# Substitutions in a nanobody against McrB

The target is the mitomycin resistance protein McrB from Streptomyces lavendulae.

Target sequence: MTSSDGSDLTTLVNVGRSVARYFERIGITEIAQLRDRDPVELYERMSAAFGQRLDPCLLDTVMSAVDQAEGLPARPWWHYTPERKRLLAGEGHDRAGGTAGEGTA

Starting nanobody, numbered sequentially along the chain: QVQLVETGGGLVQPGGSLRLSCTASGFYVYSFAINWVRQAPGKGLEWLSGIEKYGDETYYADSVKGRFTISRDNAKNTLYLQMNSLQPDDTAVYFCARSFLPGPLSEMKYWGQGTQVTVSS

A model of the two together, with the target as the first chain:
Amino acid sequence: MTSSDGSDLTTLVNVGRSVARYFERIGITEIAQLRDRDPVELYERMSAAFGQRLDPCLLDTVMSAVDQAEGLPARPWWHYTPERKRLLAGEGHDRAGGTAGEGTA
Amino acid sequence: QVQLVETGGGLVQPGGSLRLSCTASGFYVYSFAINWVRQAPGKGLEWLSGIEKYGDETYYADSVKGRFTISRDNAKNTLYLQMNSLQPDDTAVYFCARSFLPGPLSEMKYWGQGTQVTVSS
């Protein structure tokens, strides 16, 4: 059963082969495995698996993927970026001295 | 091992204020809708307030609108319910609960153990 709804991550909007490999590295290969998952935690596991902080835009894609797995429509990436930036600022990201503190890979 | 723990309950006089906290472990509060729900003695569950995942959009039941304020502190992985102008009818066990979307009780799969609030002179 390899229908577009049941297994292949690349059937999700904004999930291409590169993004699918990040999911695969942490053991996620099917859409059903994204349900009830915390996208921030998944992104952190991906970063840990690669030994470095990954591009923050990947988190936007992971947030969109989880939404789609839960039955919500995919939203454009700019929908998620402001929310992700608020999270990073709240987690003690650098706000001093006028430096934006946005995650750079 | 998703866990939610409510604190801050207690005895308060009518007209008083109280702030409840809901601290999460095993997930980021940012990533889900979190709700406050109460159960008065001998009554069913009553949804009070919720906050959306990824954003700051908040929702309130008419019975508490204007008196209660939900907020979230992502750095502490904690939600708050500021309760003002408390009345005896607000006496209940207060729970926080995680859902995908705020509001429907049937969507709340993870619950804390609750904290007792008693409004009495």

All structures and binding outcomes here are computed predictions, not laboratory measurements.

## Y30F+S106A

Is the binder predicted to bind the target better with Y30F+S106A?

Result: Yes, better. In CDR1, the binder's Tyr30 rests against target Val40, Met63, Glu83 and Leu87 and hydrogen-bonds to the backbone of Glu83 and Arg84. Phenylalanine keeps the packing without those bonds, suggesting that this largely nonpolar patch prefers a plain ring. Binder position 106 makes no lasting contact either way, though this variant cannot separate the two effects. It becomes the baseline.

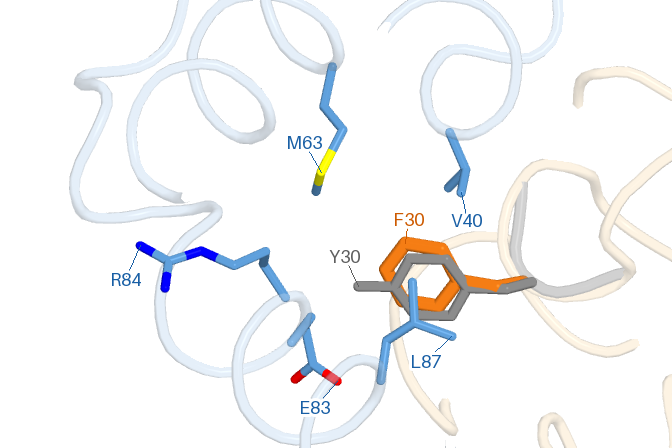
Y30F beside target Val40, Met63, Glu83, Arg84 and Leu87, with the old side chain gray, the new one orange and target residues blue. Throughout, dashed lines are the polar contacts of just the one model drawn; only those that persist from model to model count as bonds in the text.

## F27K+F30I

Is the F27K+F30I variant expected to bind less or more avidly than the baseline?

Result: About equally avidly, as modelled. The binder's Phe27 only grazes target Asp38, while its Phe30 occupies the nonpolar patch. Neither replacement holds a steady contact, and the binder docks differently, so the tie does not show that isoleucine can do the ring's job. The baseline stays.

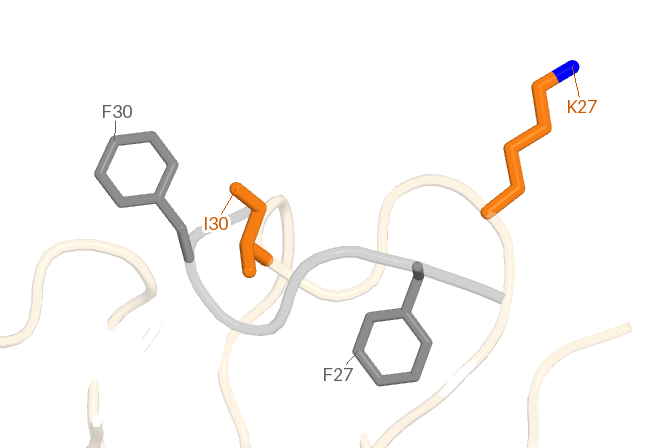
F27K+F30I, with the old binder laid onto the new pose.

## F30E+K53H+Y54R

What is your best estimate: does F30E+K53H+Y54R strengthen, weaken or preserve binding?

Result: Weakens it greatly, by this estimate. In the baseline's CDR2, Lys53 forms a salt bridge with target Asp67, and Tyr54 lies against target Pro39, Met63, Tyr80 and Glu83. The variant has no reliable placement. Plausibly, charges at binder positions 30 and 54 suit the surface around target Met63 poorly, and the shorter, mostly neutral histidine cannot sustain the bridge. None is kept.

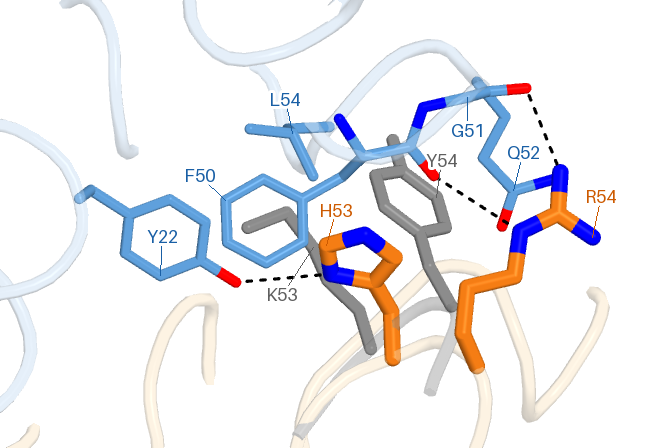
K53H+Y54R near target Tyr22, Phe50, Gln52 and Leu54, with the old binder laid onto the new pose.

## Y28K+S31F+Y54V

Judge the Y28K+S31F+Y54V variant: does predicted binding drop?

Result: Yes, it drops sharply in the prediction. The binder's Tyr28 spreads over target Asp38, Val40, Glu41, Glu44 and Glu102, hydrogen-bonding to Glu44 and, through its backbone, to Asp38. Binder Ser31 also bonds to that aspartate. Removing two tyrosine rings while crowding the serine's site may explain why no dependable pose emerges, although the blame cannot be divided. The baseline stays.

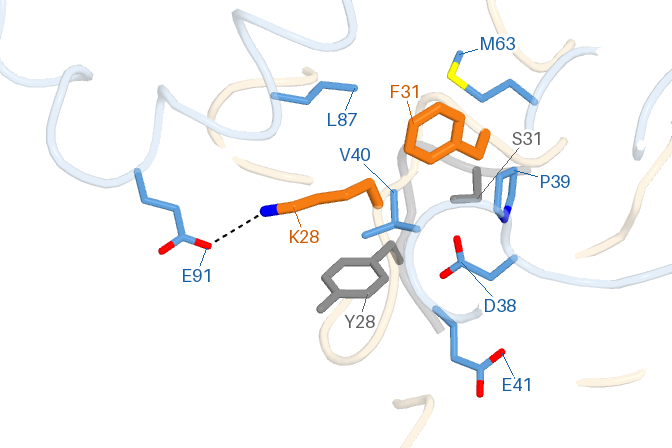
Y28K+S31F among target residues including Asp38, Pro39, Val40 and Glu41.

## G55T

Is it correct to say that the G55T variant outperforms the baseline in predicted binding?

Result: Correct; it is predicted to outperform it. The binder's Gly55, in CDR2, scarcely reaches target Glu83, whereas threonine packs against it. The added surface probably helps, and replacing flexible glycine may also steady the loop. G55T joins the baseline.

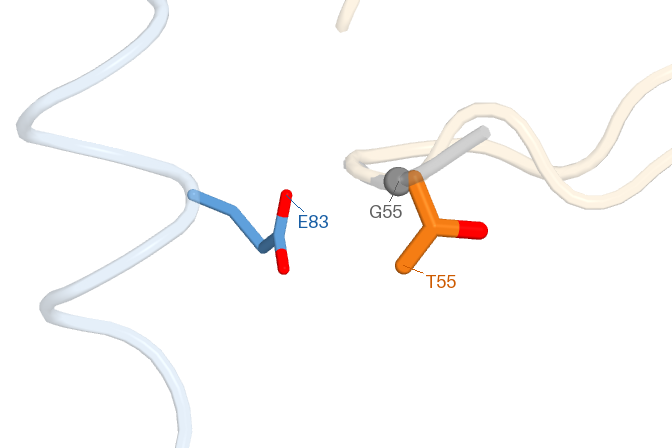
G55T beside target Glu83.

## F100L+E107L

Does the modelled binder bind better with F100L+E107L?

Result: No, predicted binding is about the same. In CDR3, the binder's Leu100 meets target Glu70 and Leu72 just as phenylalanine does, so an aromatic ring seems unnecessary there. Binder position 107 has no stable contact in either form. Elsewhere, binder Phe27 and Tyr28 gain contacts with target Glu41, while binder Ser31 stops packing against target Asp38. The baseline is unchanged.

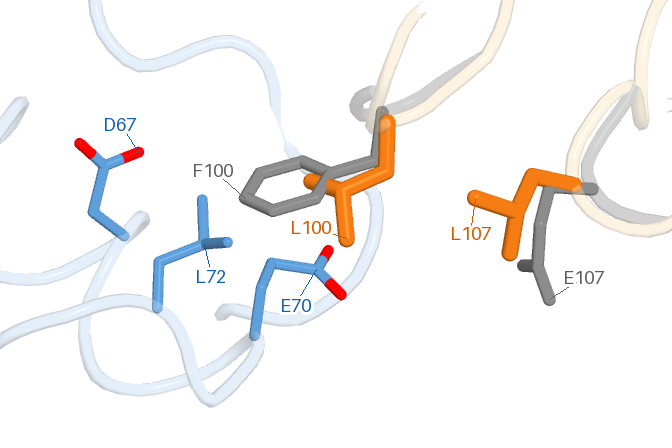
F100L+E107L with target Asp67, Glu70 and Leu72.

## K53N+F100V

Would you expect the K53N+F100V variant to bind less or more avidly than the baseline?

Result: Far less avidly, by prediction. No trustworthy pose remains. Neutral asparagine cannot reproduce the salt bridge from binder Lys53 to target Asp67, and valine may be too short to reach target Glu70 and Leu72. Either loss, or both, could be responsible. Neither substitution is kept.

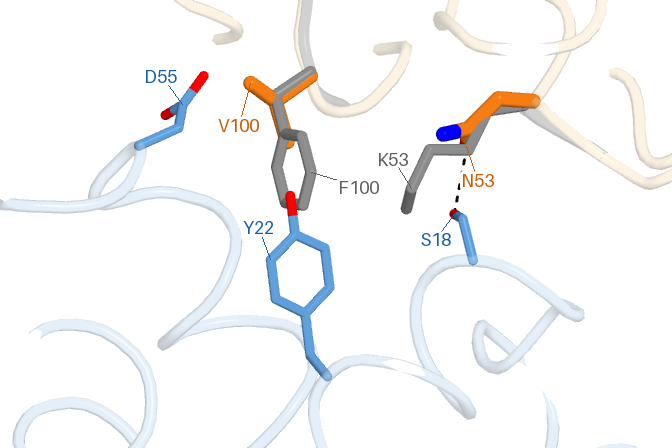
K53N+F100V near target Ser18, Tyr22 and Asp55, with the old binder superimposed on the new pose.

## F27Y

By your estimate, does F27Y strengthen, weaken or preserve binding?

Result: Weakens it, by this estimate. Either ring at this CDR1 position only brushes target Asp38. Binder Ser31 loses its packing against that aspartate, while binder Phe100 gains contact with target Asp67. These indirect changes do not clearly explain the decline. The baseline keeps Phe27.

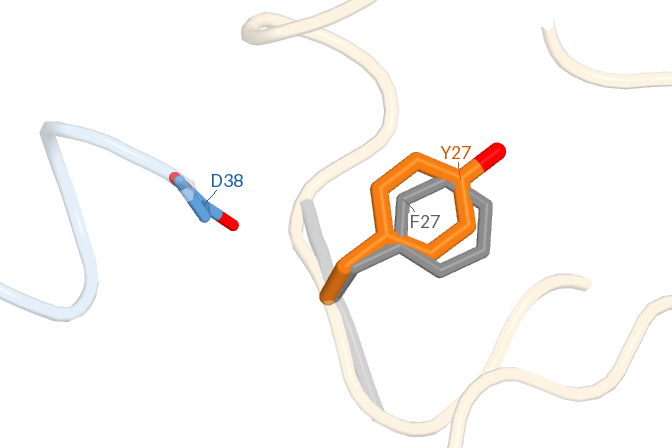
F27Y beside target Asp38.

## F32Q+T55Y+F100H

Judge the F32Q+T55Y+F100H variant: does computed binding drop?

Result: Yes, computed binding drops steeply. In the baseline, CDR1 Phe32 covers target Asp36, Arg37 and Asp38, Thr55 meets target Glu83, and Phe100 meets target Glu70 and Leu72. The variant cannot be placed with confidence. Two nonpolar rings give way to polar side chains and a small residue becomes bulky, any of which might spoil the fit. The baseline stays.

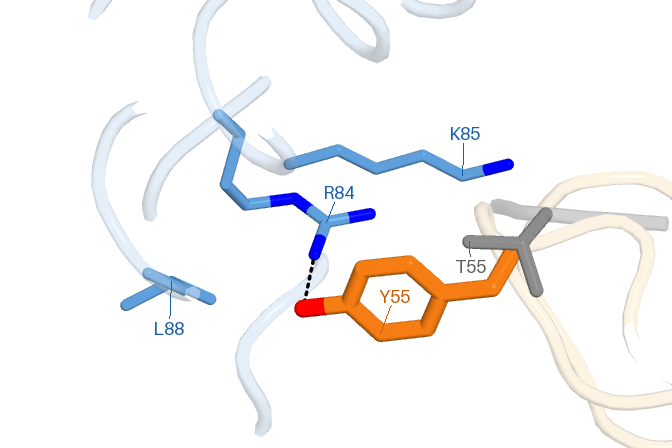
T55Y near target Arg84, Lys85 and Leu88, with the old binder laid onto the new pose.

## F100L+L105I+E107G

Is it correct to expect F100L+L105I+E107G to outperform the baseline in binding?

Result: Correct; it does so in the prediction. The binder's Leu100 again preserves packing against target Glu70 and Leu72, while its CDR3 positions 105 and 107 form no persistent contacts before or after. The contacts therefore leave the gain unexplained. Since F100L+E107L is neutral, I would tentatively look to an effect of isoleucine or glycine on loop shape. All three substitutions enter the baseline.

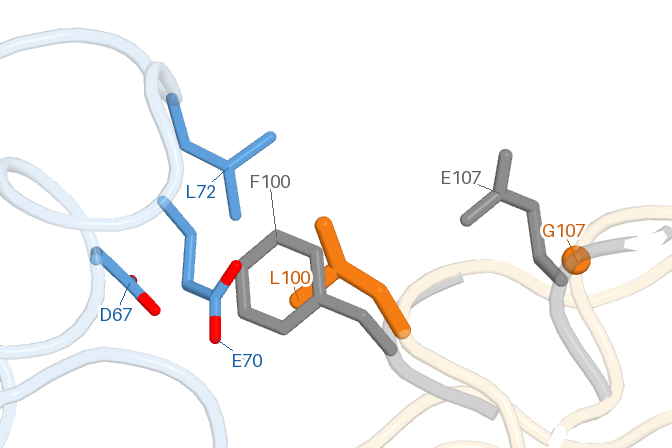
F100L+E107G with target Asp67, Glu70 and Leu72.

## T55S+E57T+L101Y

Is binding predicted to be better with T55S+E57T+L101Y?

Result: No, it is predicted to be far worse. Lacking threonine's methyl group, binder Ser55 hardly reaches target Glu83, and binder position 57 stays unengaged. In CDR3, Tyr101 packs against target Leu72, which Leu101 only skims. However, binder Phe30, Tyr54 and Leu100 lose their packing against target Val40, Glu83 and Leu72, respectively. One new contact seems to be outweighed by several lost ones. The baseline stands.

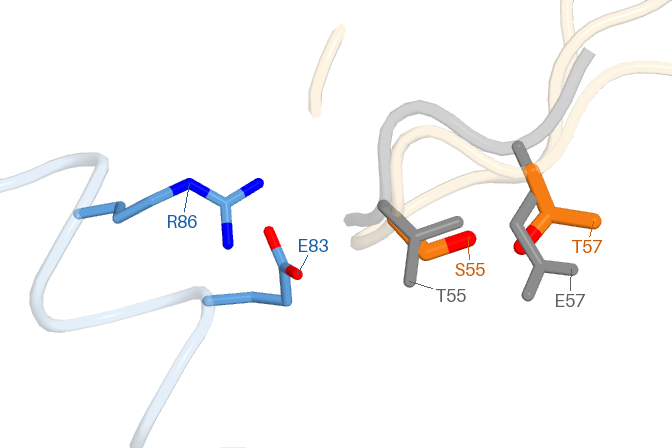
T55S+E57T with target Glu83 and Arg86.

## A33G+D56S

Is the A33G+D56S variant predicted to bind less or more avidly than the baseline?

Result: More avidly, as modelled. Neither binder position, 33 in CDR1 or 56 in CDR2, touches the target consistently before or after, but the pose shifts. Direct contacts offer no explanation. Removing a negative charge may ease the approach to an acidic surface, or glycine may let the loops settle differently. Both substitutions are carried forward.

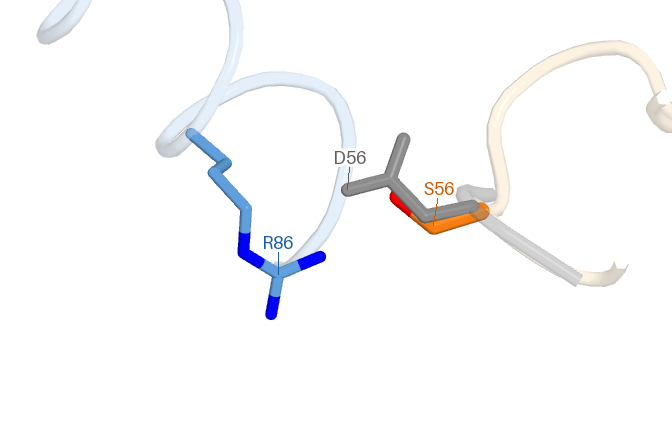
D56S beside target Arg86.

## K53R+E57T+P104T

Could you estimate whether K53R+E57T+P104T strengthens, weakens or preserves binding?

Result: Weakens it, by this estimate. The binder's Arg53 retains the salt bridge to target Asp67, and its CDR3 position 104 remains unengaged. The pose shifts: binder Thr57 grazes target Glu102, binder Ser56 and Thr58 hydrogen-bond to that residue's backbone, and Ser56 also meets target Gly101. Added contacts do not explain a decline; arginine's bulk or the loss of proline's rigidity might. The baseline stays.

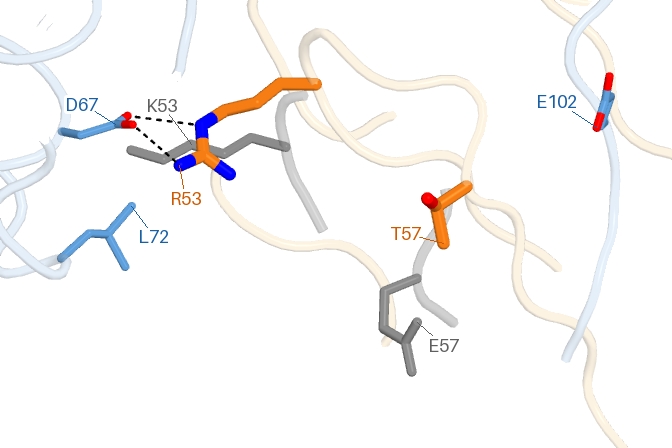
K53R+E57T with target Asp67, Leu72 and Glu102.

## P104E

Judge the P104E variant: does modelled binding drop?

Result: No, it holds about steady in the prediction. Neither side chain at binder position 104 engages the target, and proline appears dispensable, which argues against lost rigidity as the cause of the previous decline. Binder framework residues Ser71, Arg72 and Asp73 gain contacts with target His93 or Asp94, while binder Thr55 loses its packing against target Glu83. The substitution is not kept.

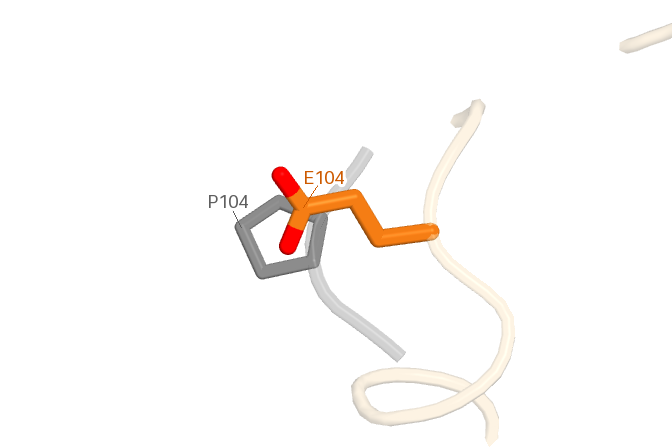
P104E in the binder.

## F30Y

Is it correct to say that the F30Y variant outperforms the baseline in computed binding?

Result: Incorrect; it is predicted to underperform. The binder's Tyr30 regains a hydrogen bond to the backbone of target Glu83 but stops packing against that residue. As the pose shifts, binder Tyr54 loses target Pro39, and framework Asn74 trades packing against target Leu87 for a hydrogen bond to target Glu91. This reversal isolates the hydroxyl, whose bond apparently does not repay the disturbed packing. The baseline keeps Phe30.

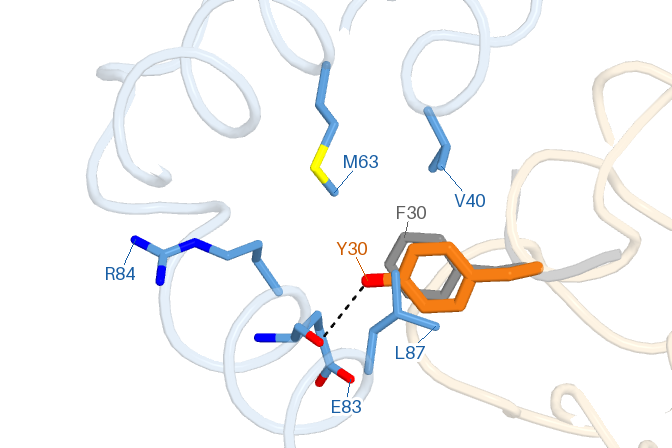
F30Y beside target Val40, Met63, Glu83, Arg84 and Leu87.

## The resulting design

The best design carries Y30F+A33G+G55T+D56S+F100L+L105I+S106A+E107G. It is predicted to bind far better than the start, with a confidently modelled interface.

Final sequence: QVQLVETGGGLVQPGGSLRLSCTASGFYVFSFGINWVRQAPGKGLEWLSGIEKYTSETYYADSVKGRFTISRDNAKNTLYLQMNSLQPDDTAVYFCARSLLPGPIAGMKYWGQGTQVTVSS

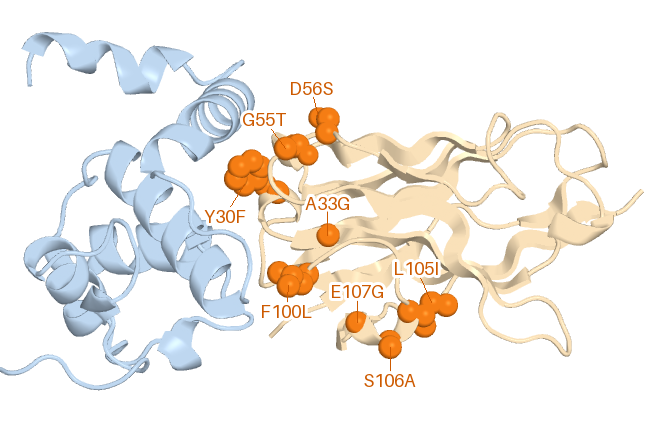
The final complex, with the target pale blue, the binder pale orange and side chains that differ from the start as orange spheres.

## What McrB wants from a binder

The predictions favor rings on the target's nonpolar surface around Met63: phenylalanine over tyrosine at binder position 30, with Tyr54 alongside. Around this patch, the favored design meets acidic residues with positive charges and hydrogen-bond donors. Binder Lys53 pairs with target Asp67, binder Arg98 and Tyr110 with target Asp36, binder Ser31 with target Asp38, and binder Tyr28 with target Asp38 and Glu44. Binder Phe32 and Asn74 add packing. Of all these positions, only 30 is tested alone.

The predictions also favor threonine over glycine at binder position 55, against target Glu83, and accept leucine or phenylalanine at binder position 100, against target Glu70 and Leu72. Loop substitutions without direct contacts can help too.

They disfavor adding a hydroxyl to the binder's Phe27 or Phe30, and they most strongly disfavor combinations that strip interface rings, remove the charge at position 53, or put bulky residues at positions 31, 55 or 101. A new contact is no guarantee of better predicted binding, especially when existing packing is lost.